Target, a DUF1654 domain-containing protein from Pseudomonas: MEAHSLDRQSAKTYAALTRRIHAAVHSRLAQAEHQVIIRREPHESQSDWDRLIEEIRDAEVVTITPRPDGSAHLAWYVENEL

Starting antibody Fv: VH: EVQLQQSGPELVKPGASVKMSCKASGYSFTFYRMHWVKQKPGQGLEWIGYIYPLIDSTKYNEKFKGKATLTSDKSSSTAYMELSSLTSEDSAVYYCARRGSDSYWGQGTLVTVSA VL: DIVMTQSPATLSVTPGDRVSLSCRASQSISHNLHWYRQKSHESPRLLIKYVSTRLSGIPSRFSGSGSGSDFTLSINSVEPEDVGVYYCQNTKNGAWTFGSGTKLEIK

The predicted pose of the binder on its target:
């Protein structure tokens, strides 16, 4: 029971993180520039953050560049701008 | 675990349209392209196109422009494909597939176009 | 438009045989060549990505080689579980193109 409760809690926190990052990517500025800098917030677990970063890399579509302060730069190509 | 669950089989009449779904779980839906592939009975694999939910962009095989329309709903992590003006040539199994470092495929949606 | 040509269309073999499946692209696709196997009534399964990289869980008897426009999938000792249709796939520029497939059967 406790293992299931922890699994459901982890799924909830990861889902909340992905929703926040998705919102950042869809901001007006990010969509106009096709890039955004994202940063883990204090309440977000490092394990959820690391999982998110690995998924973005795994997709092989968005370019992710770590920054010295621990944030990450995301950039993507839009074909319609050719 | 990554799973792609497709909607059930469709029996439709010529000239109609059909919209099928592909519900994704176990990964961050918005960061991956979702591809669609056609396979007629006993035949090979034919790429239809992809949708990229992050930026709502699509790319289509020229053969399927005007036939297939790809959309997604990020809030439900679901990709959709609509096929219009159905003919017997559209009778096939249709797969959704997510590609990254590995490849995950749905179970397929059988579409049968019959008078 | 990139055309992927596979040969032979059908390959009938005895368990233990070494086989080679050919895939040729109509123009260079660099290393953007992948191999799938589809068993009867199943979804395709990725075996090898980027010419020669086996996916986790794929037996070492499967290997891929080639470059540019000419590629080969080799099975160094065919087993009965290897029956199915093998497709090569080009992914250059995000668009997918599949070969027509090679059916591998045991006789």
């Amino acid at each position: 029971m406790e293992a299931h409760s922890l699994d459901r809690q982890s799924a909830k926190t990861y889902a909340a993180l992905t929703r926040r990052i998705h919102a950042a990517v869809h901001s007006r500025l990010a969509q106009a520039e096709h890039q955004v800098i994202i940063r883990r917030e204090p309440h977000e677990s490092q394990s959820d953050w690391d999982r998110l970063i690995e998924e973005i890399r795994d997709a092989e579509v968005v370019t992710i560049t770590p920054r010295p302060d621990g944030s990450a730069h995301l950039a993507w190509y839009v074909e319609n701008e050719l | 675990e990554v799973q792609l669950q497709q909607s059930g089989p469709e029996l439709v009449k010529p000239g109609a349209s059909v919209k099928m779904s592909c519900k994704a779980s176990g990964y961050s839906f918005t960061f991956y392209r979702m591809h669609w592939v056609k396979q007629k009975p006993g035949q090979g694999l034919e790429w239809i196109g992809y949708i990229y939910p992050l930026i709502d962009s699509t790319k289509y095989n020229e053969k399927f422009k005007g036939k297939a329309t790809l959309t997604s709903d990020k809030s439900s992590s679901t990709a959709y494909m609509e096929l219009s003006s159905l003919t017997s040539e559209d009778s096939a199994v249709y797969y959704c597939a997510r590609r990254g470092s590995d490849s995950y495929w749905g179970q397929g949606t059988l579409v049968t176009v019959s008078a | 438009d990139i055309v992927m040509t596979q040969s032979p269309a059908t390959l009938s073999v005895t368990p233990g045989d070494r086989v080679s499946l050919s895939c040729r692209a109509s123009q260079s696709i660099s290393h953007n060549l992948h191999w799938y196997r589809q068993k009867s009534h199943e979804s395709p399964r990725l075996l090898i990505k980027y010419v020669s990289t086996r996916l986790s869980g794929i037996p070492s008897r499967f290997s891929g080689s080639g470059s540019g426009s000419d590629f080969t999938l080799s099975i160094n000792s065919v087993e009965p579980e290897d029956v199915g249709v093998y497709y090569c796939q080009n992914t250059k520029n995000g668009a997918w193109t599949f070969g027509s497939g090679t059916k591998l059967e045991i006789k």

The site combines helical residues, including Tyr14, Thr18, His22, Val25, His26 and Glu55 through Ala59, with loop residues such as Glu60, Val61, Val62, Trp76 and Glu79. Antibody residues carry H: (heavy) or L: (light) and are numbered sequentially along each chain; target residues have no prefix. Every structure and binding outcome here is computed, and none is measured.

## Round 1

Up, down, or flat: binding after H:Asp56→Thr/H:Ser101→Tyr?

Prediction: Down. In CDR-H3, H:Ser101 hydrogen-bonds to Asp58 through both side chain and backbone, whereas tyrosine uses only its backbone. H:56 grazes His26 either way. Contacts from H:Tyr32 to Glu55, H:Leu54 to Trp76 and H:Lys74 to His26 also vanish, suggesting a wider loosening. The starting design stays.

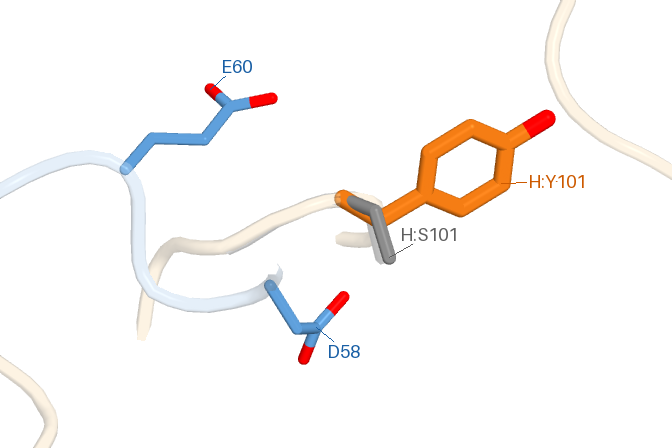
H:Ser101→Tyr beside Asp58 and Glu60, with the old side chain gray, the new one orange and target residues blue. Only one of the repeated predictions is pictured each time, with dashes for its possible hydrogen bonds; the discussion ignores those that don't recur across predictions.

## Round 2

Can I order H:Arg98→Tyr/H:Ser101→Asn without worrying about losing binding?

Prediction: No, binding likely drops sharply. The variant has no reliable pose. Both original residues engage Asp58, and neutral tyrosine cannot replace arginine's salt bridge, a plausible cause.

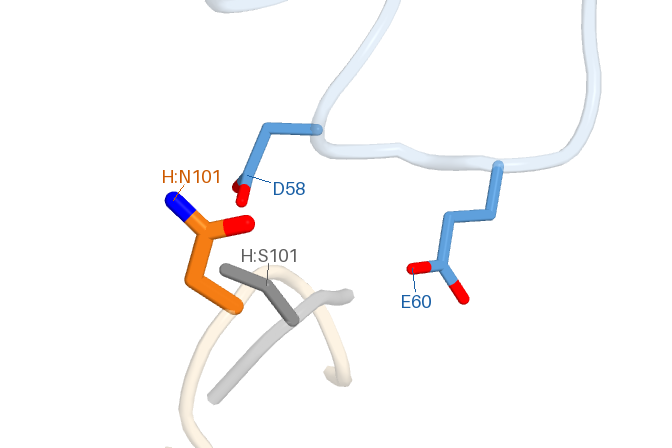
H:Ser101→Asn near Asp58 and Glu60, overlaid on the earlier pose.

## Round 3

How is the thermodynamic favourability of binding affected by H:Tyr27→Pro/H:Ser28→Arg?

Prediction: It goes down steeply. No trustworthy complex emerges. H:Tyr27 only brushes Glu55, but H:Ser28 hydrogen-bonds to it. Proline may distort CDR-H1, or arginine may be too long here.

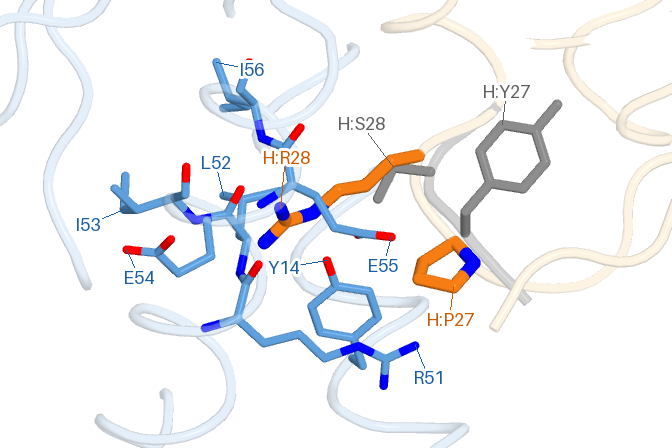
H:Tyr27→Pro/H:Ser28→Arg overlaid on the earlier pose, near Tyr14 and Glu55.

## Round 4

Up, down, or flat: binding after H:Tyr32→Trp/H:Gly100→Ser?

Prediction: Far down. The pose becomes uncertain. H:Tyr32 normally lies against Asp58 and Ala59, hydrogen-bonding to Asp58 and the Glu55 backbone. Tryptophan is bulkier and lacks the hydroxyl, while serine may crowd the spot where H:Gly100 skims Asp58.

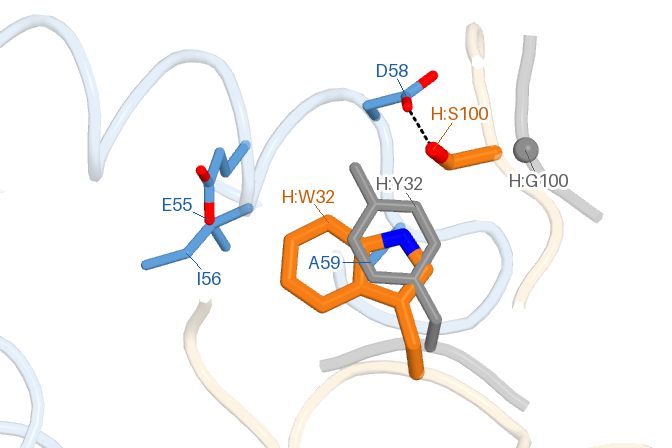
H:Tyr32→Trp/H:Gly100→Ser with Glu55, Asp58 and Ala59.

## Round 5

Can I order H:Ser28→Asn/H:Arg99→Thr without worrying about losing binding?

Prediction: Yes, binding should hold roughly steady. Asparagine trades a side-chain hydrogen bond with Glu55 for one with Thr18. Threonine gives up arginine's faint contact with Ala59 and Glu60, and L:Lys49 gains a salt bridge to Glu60. Some contacts with Trp76, His26 and Asp58 fade, so gains and losses may cancel. The starting design remains the best so far.

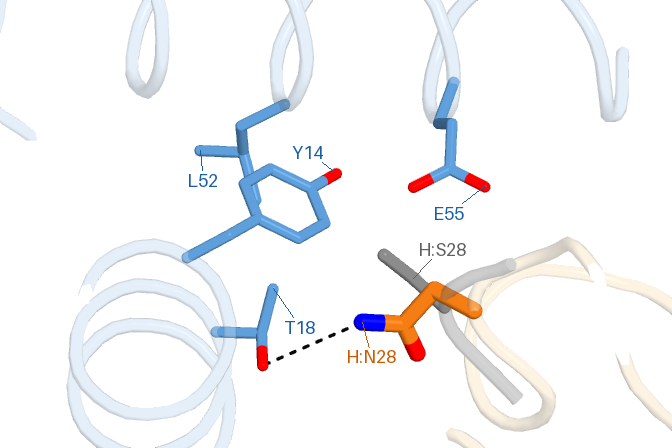
H:Ser28→Asn among Tyr14, Thr18, Leu52 and Glu55.

## Round 6

How is the thermodynamic favourability of binding affected by H:Arg33→Trp/H:Ile55→Thr?

Prediction: It falls a long way. No dependable pose is found. H:Arg33 originally rests on Val61, and H:Ile55 on Trp76. A rigid indole may not fit the first spot, and threonine offers less hydrophobic surface at the second.

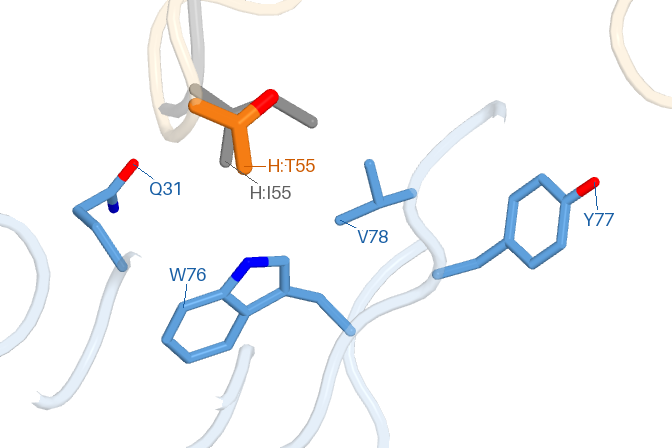
H:Ile55→Thr near Trp76 and Tyr77.

## Round 7

Up, down, or flat: binding after H:Tyr50→Leu/H:Arg98→Lys?

Prediction: Sharply down. The antibody cannot be placed with confidence. Lysine keeps the charge, so the Asp58 salt bridge may need arginine's forked tip. Alternatively, H:Tyr50, which hardly reaches Glu79, may support the binding loops.

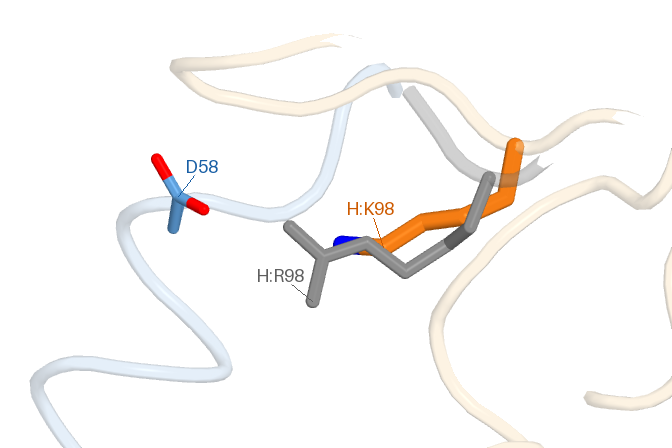
H:Arg98→Lys beside Asp58.

## Round 8

Can I order H:Tyr50→Glu/L:Tyr50→Phe without worrying about losing binding?

Prediction: No, expect a large drop. The modelled arrangement is unreliable. Phenylalanine lacks the hydroxyl that bonds L:Tyr50 to Glu60, and glutamate at H:50 removes a ring while putting negative charge near Glu79. Either could hurt.

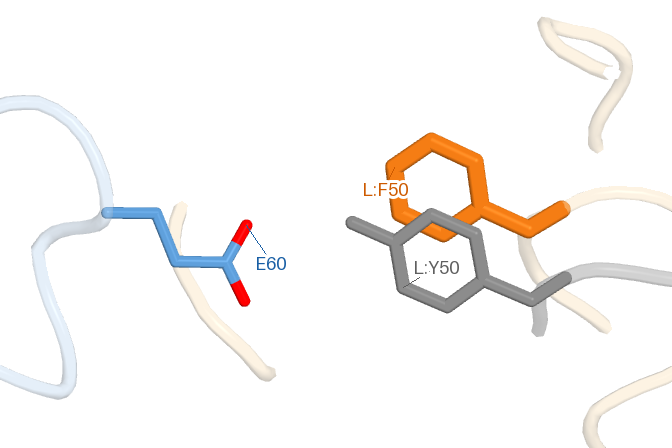
L:Tyr50→Phe beside Glu60.

## Round 9

How is the thermodynamic favourability of binding affected by H:Leu54→Trp/H:Gly100→Arg?

Prediction: It goes down greatly. No convincing pose remains. H:Leu54 fits against Val25 and Trp76, its backbone bonded to His26, and H:Gly100 sits by Asp58. Both replacements add bulk that may not fit, so the starting design still stands.

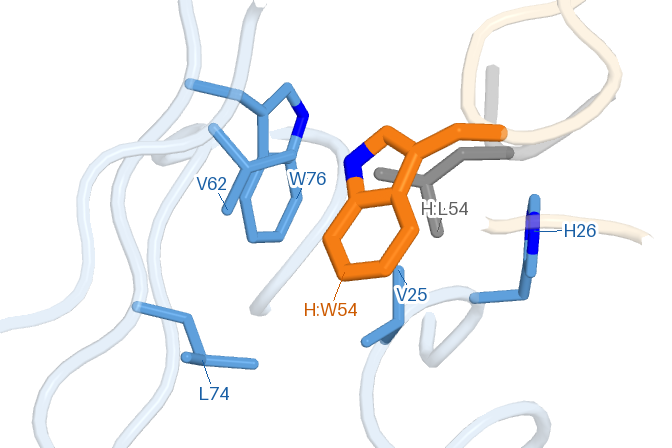
H:Leu54→Trp among Val25, His26, Val62 and Trp76.

## Round 10

Up, down, or flat: binding after H:Ser28→Asn/H:Phe31→Val?

Prediction: Up. Asparagine hydrogen-bonds to Tyr14 and Thr18 and keeps the backbone bond to Glu55. Where phenylalanine touches Ile21, Val25 and Ile56, valine touches Glu55 and Ile56.

H:Thr30 moves from His22 to Thr18, H:Tyr52 reaches Val62 and H:Asp56 bonds to His22, although H:Tyr32 loses its Glu55 bond and H:Leu54 leaves Trp76. The smaller side chain may let the loops resettle, but valine is never tried alone. This becomes the best design so far.

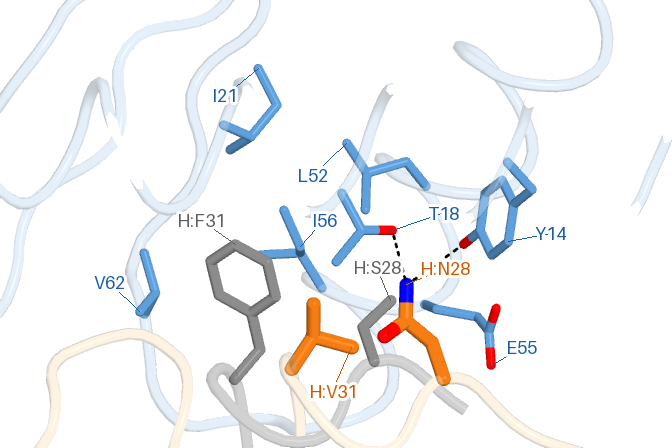
H:Ser28→Asn/H:Phe31→Val with Tyr14, Thr18, Glu55 and Ile56.

## Round 11

Can I order H:Ile55→Thr/H:Ser101→Lys without worrying about losing binding?

Prediction: No, binding probably falls a lot. Threonine still touches Trp76, though it is more polar than isoleucine. Lysine leans on Asp58 without either of serine's hydrogen bonds. Both changes could contribute, and the round 10 design stays.

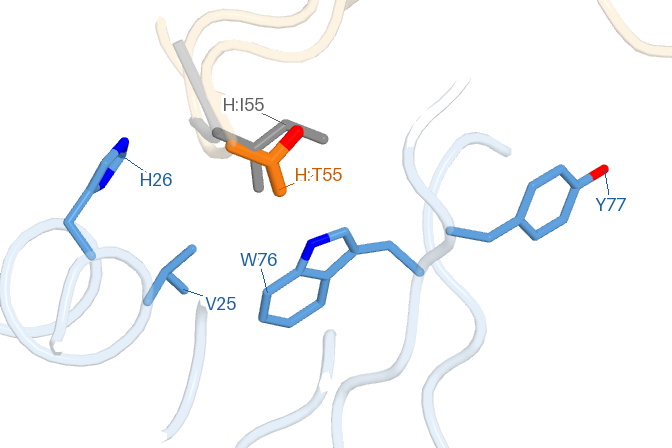
H:Ile55→Thr near Val25, His26 and Trp76.

## Round 12

How is the thermodynamic favourability of binding affected by H:Thr30→Tyr/H:Tyr52→Phe?

Prediction: It goes up. At H:30, tyrosine spans Thr18 and His22, where threonine reaches only Thr18. Phenylalanine keeps the contacts with Val61 and Val62, nonpolar partners that need no hydroxyl. Broader packing may explain the gain, and both substitutions carry forward.

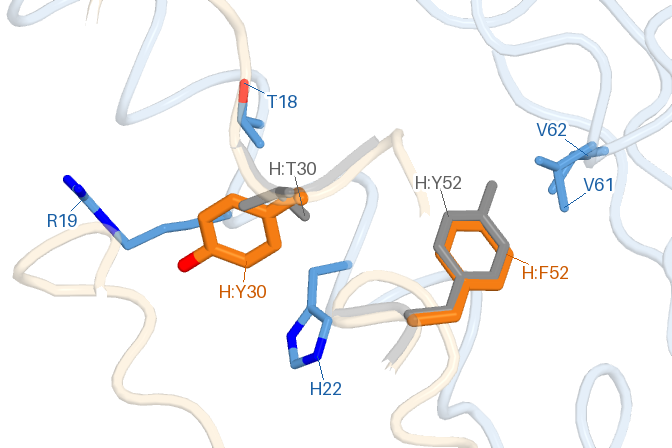
H:Thr30→Tyr/H:Tyr52→Phe with Thr18, His22, Val61 and Val62.

## Round 13

Up, down, or flat: binding after H:Lys59→Arg/H:Ser101→Lys?

Prediction: Up. At H:59, a salt bridge to Glu79 gives way to simple packing. H:Lys101 loses serine's side-chain bond but keeps the backbone bond to Asp58 and lies along Asp58 and Glu60. Positive charge may suit this acidic patch, though the contacts do not fully explain the gain.

The same lysine appears in round 11, so that loss may stem from H:Thr55 or the different background. Both substitutions join the best design so far.

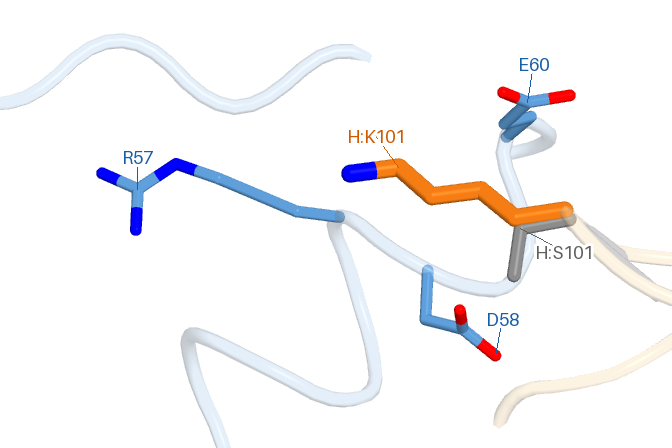
H:Ser101→Lys beside Arg57, Asp58 and Glu60.

## Round 14

Can I order H:Tyr32→Leu/H:Ile55→Asp without worrying about losing binding?

Prediction: No, binding likely plunges. No credible pose survives. Leucine cannot make tyrosine's hydrogen bond to Asp58, and aspartate brings charge to where isoleucine meets hydrophobic Val25 and Trp76. Neither is kept.

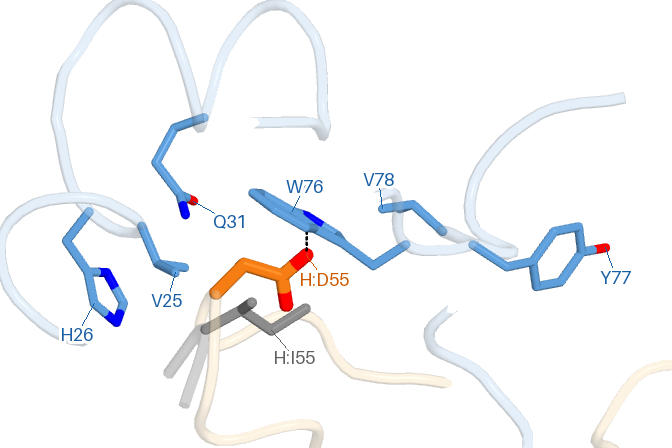
H:Ile55→Asp near Val25, His26 and Trp76.

## Round 15

How is the thermodynamic favourability of binding affected by H:Asn28→Asp/H:Val31→Pro?

Prediction: It drops substantially. Aspartate touches Tyr14 and Thr18 without asparagine's hydrogen bonds to them, and sits near the like-charged Glu55. Proline retains Ile56 but loses Glu55, and H:Asp56 releases His22. Repulsion and lost bonds probably both matter.

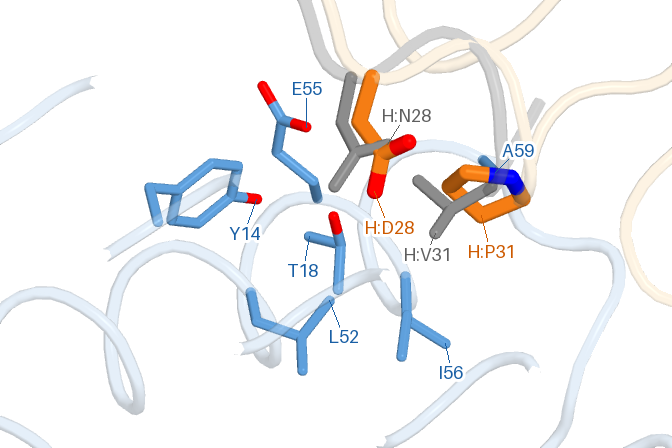
H:Asn28→Asp/H:Val31→Pro with Tyr14, Thr18, Glu55 and Ile56.

## The resulting design

The best overall is the round 13 design, carrying H:Ser28→Asn/H:Thr30→Tyr/H:Phe31→Val/H:Tyr52→Phe/H:Lys59→Arg/H:Ser101→Lys. It is predicted to bind far better than the start, with a confidently modelled interface.

Its sequence: VH: EVQLQQSGPELVKPGASVKMSCKASGYNFYVYRMHWVKQKPGQGLEWIGYIFPLIDSTRYNEKFKGKATLTSDKSSSTAYMELSSLTSEDSAVYYCARRGKDSYWGQGTLVTVSA VL: DIVMTQSPATLSVTPGDRVSLSCRASQSISHNLHWYRQKSHESPRLLIKYVSTRLSGIPSRFSGSGSGSDFTLSINSVEPEDVGVYYCQNTKNGAWTFGSGTKLEIK

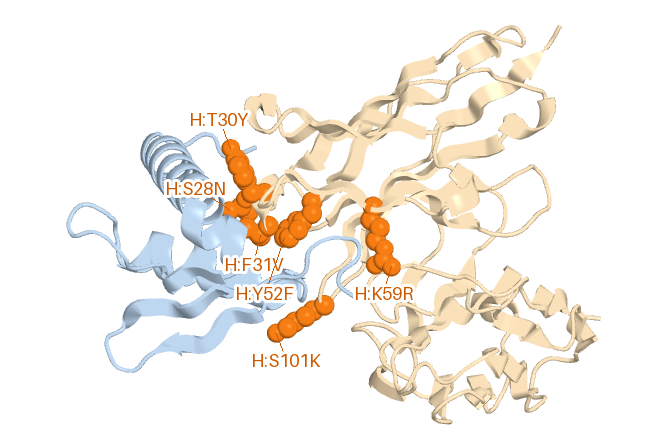
The whole complex, target pale blue and antibody pale orange, with side chains that differ from the start as orange spheres.

## What does this target want?

The predictions favour positive and hydrogen-bonding partners for the acidic patch: H:Arg98, H:Tyr32 and H:Lys101 around Asp58, and L:Tyr50 at Glu60. Along Tyr14, Thr18, His22 and Ile56, they favour a neutral amide at H:28, an aromatic ring at H:30 and a compact hydrophobe at H:31. Nonpolar H:Phe52, H:Leu54 and H:Ile55 cover Val61, Val62, Val25 and Trp76, while H:Asp56 bonds to His22 and His26 and H:Arg59 rests on Glu79.

They disfavour replacing H:Arg98, H:Tyr32 or H:Tyr50, polar residues at H:55, negative charge beside Glu55, proline in CDR-H1, and extra bulk at H:54 or H:100. Because every substitution comes paired with another, these single-position preferences remain inferences.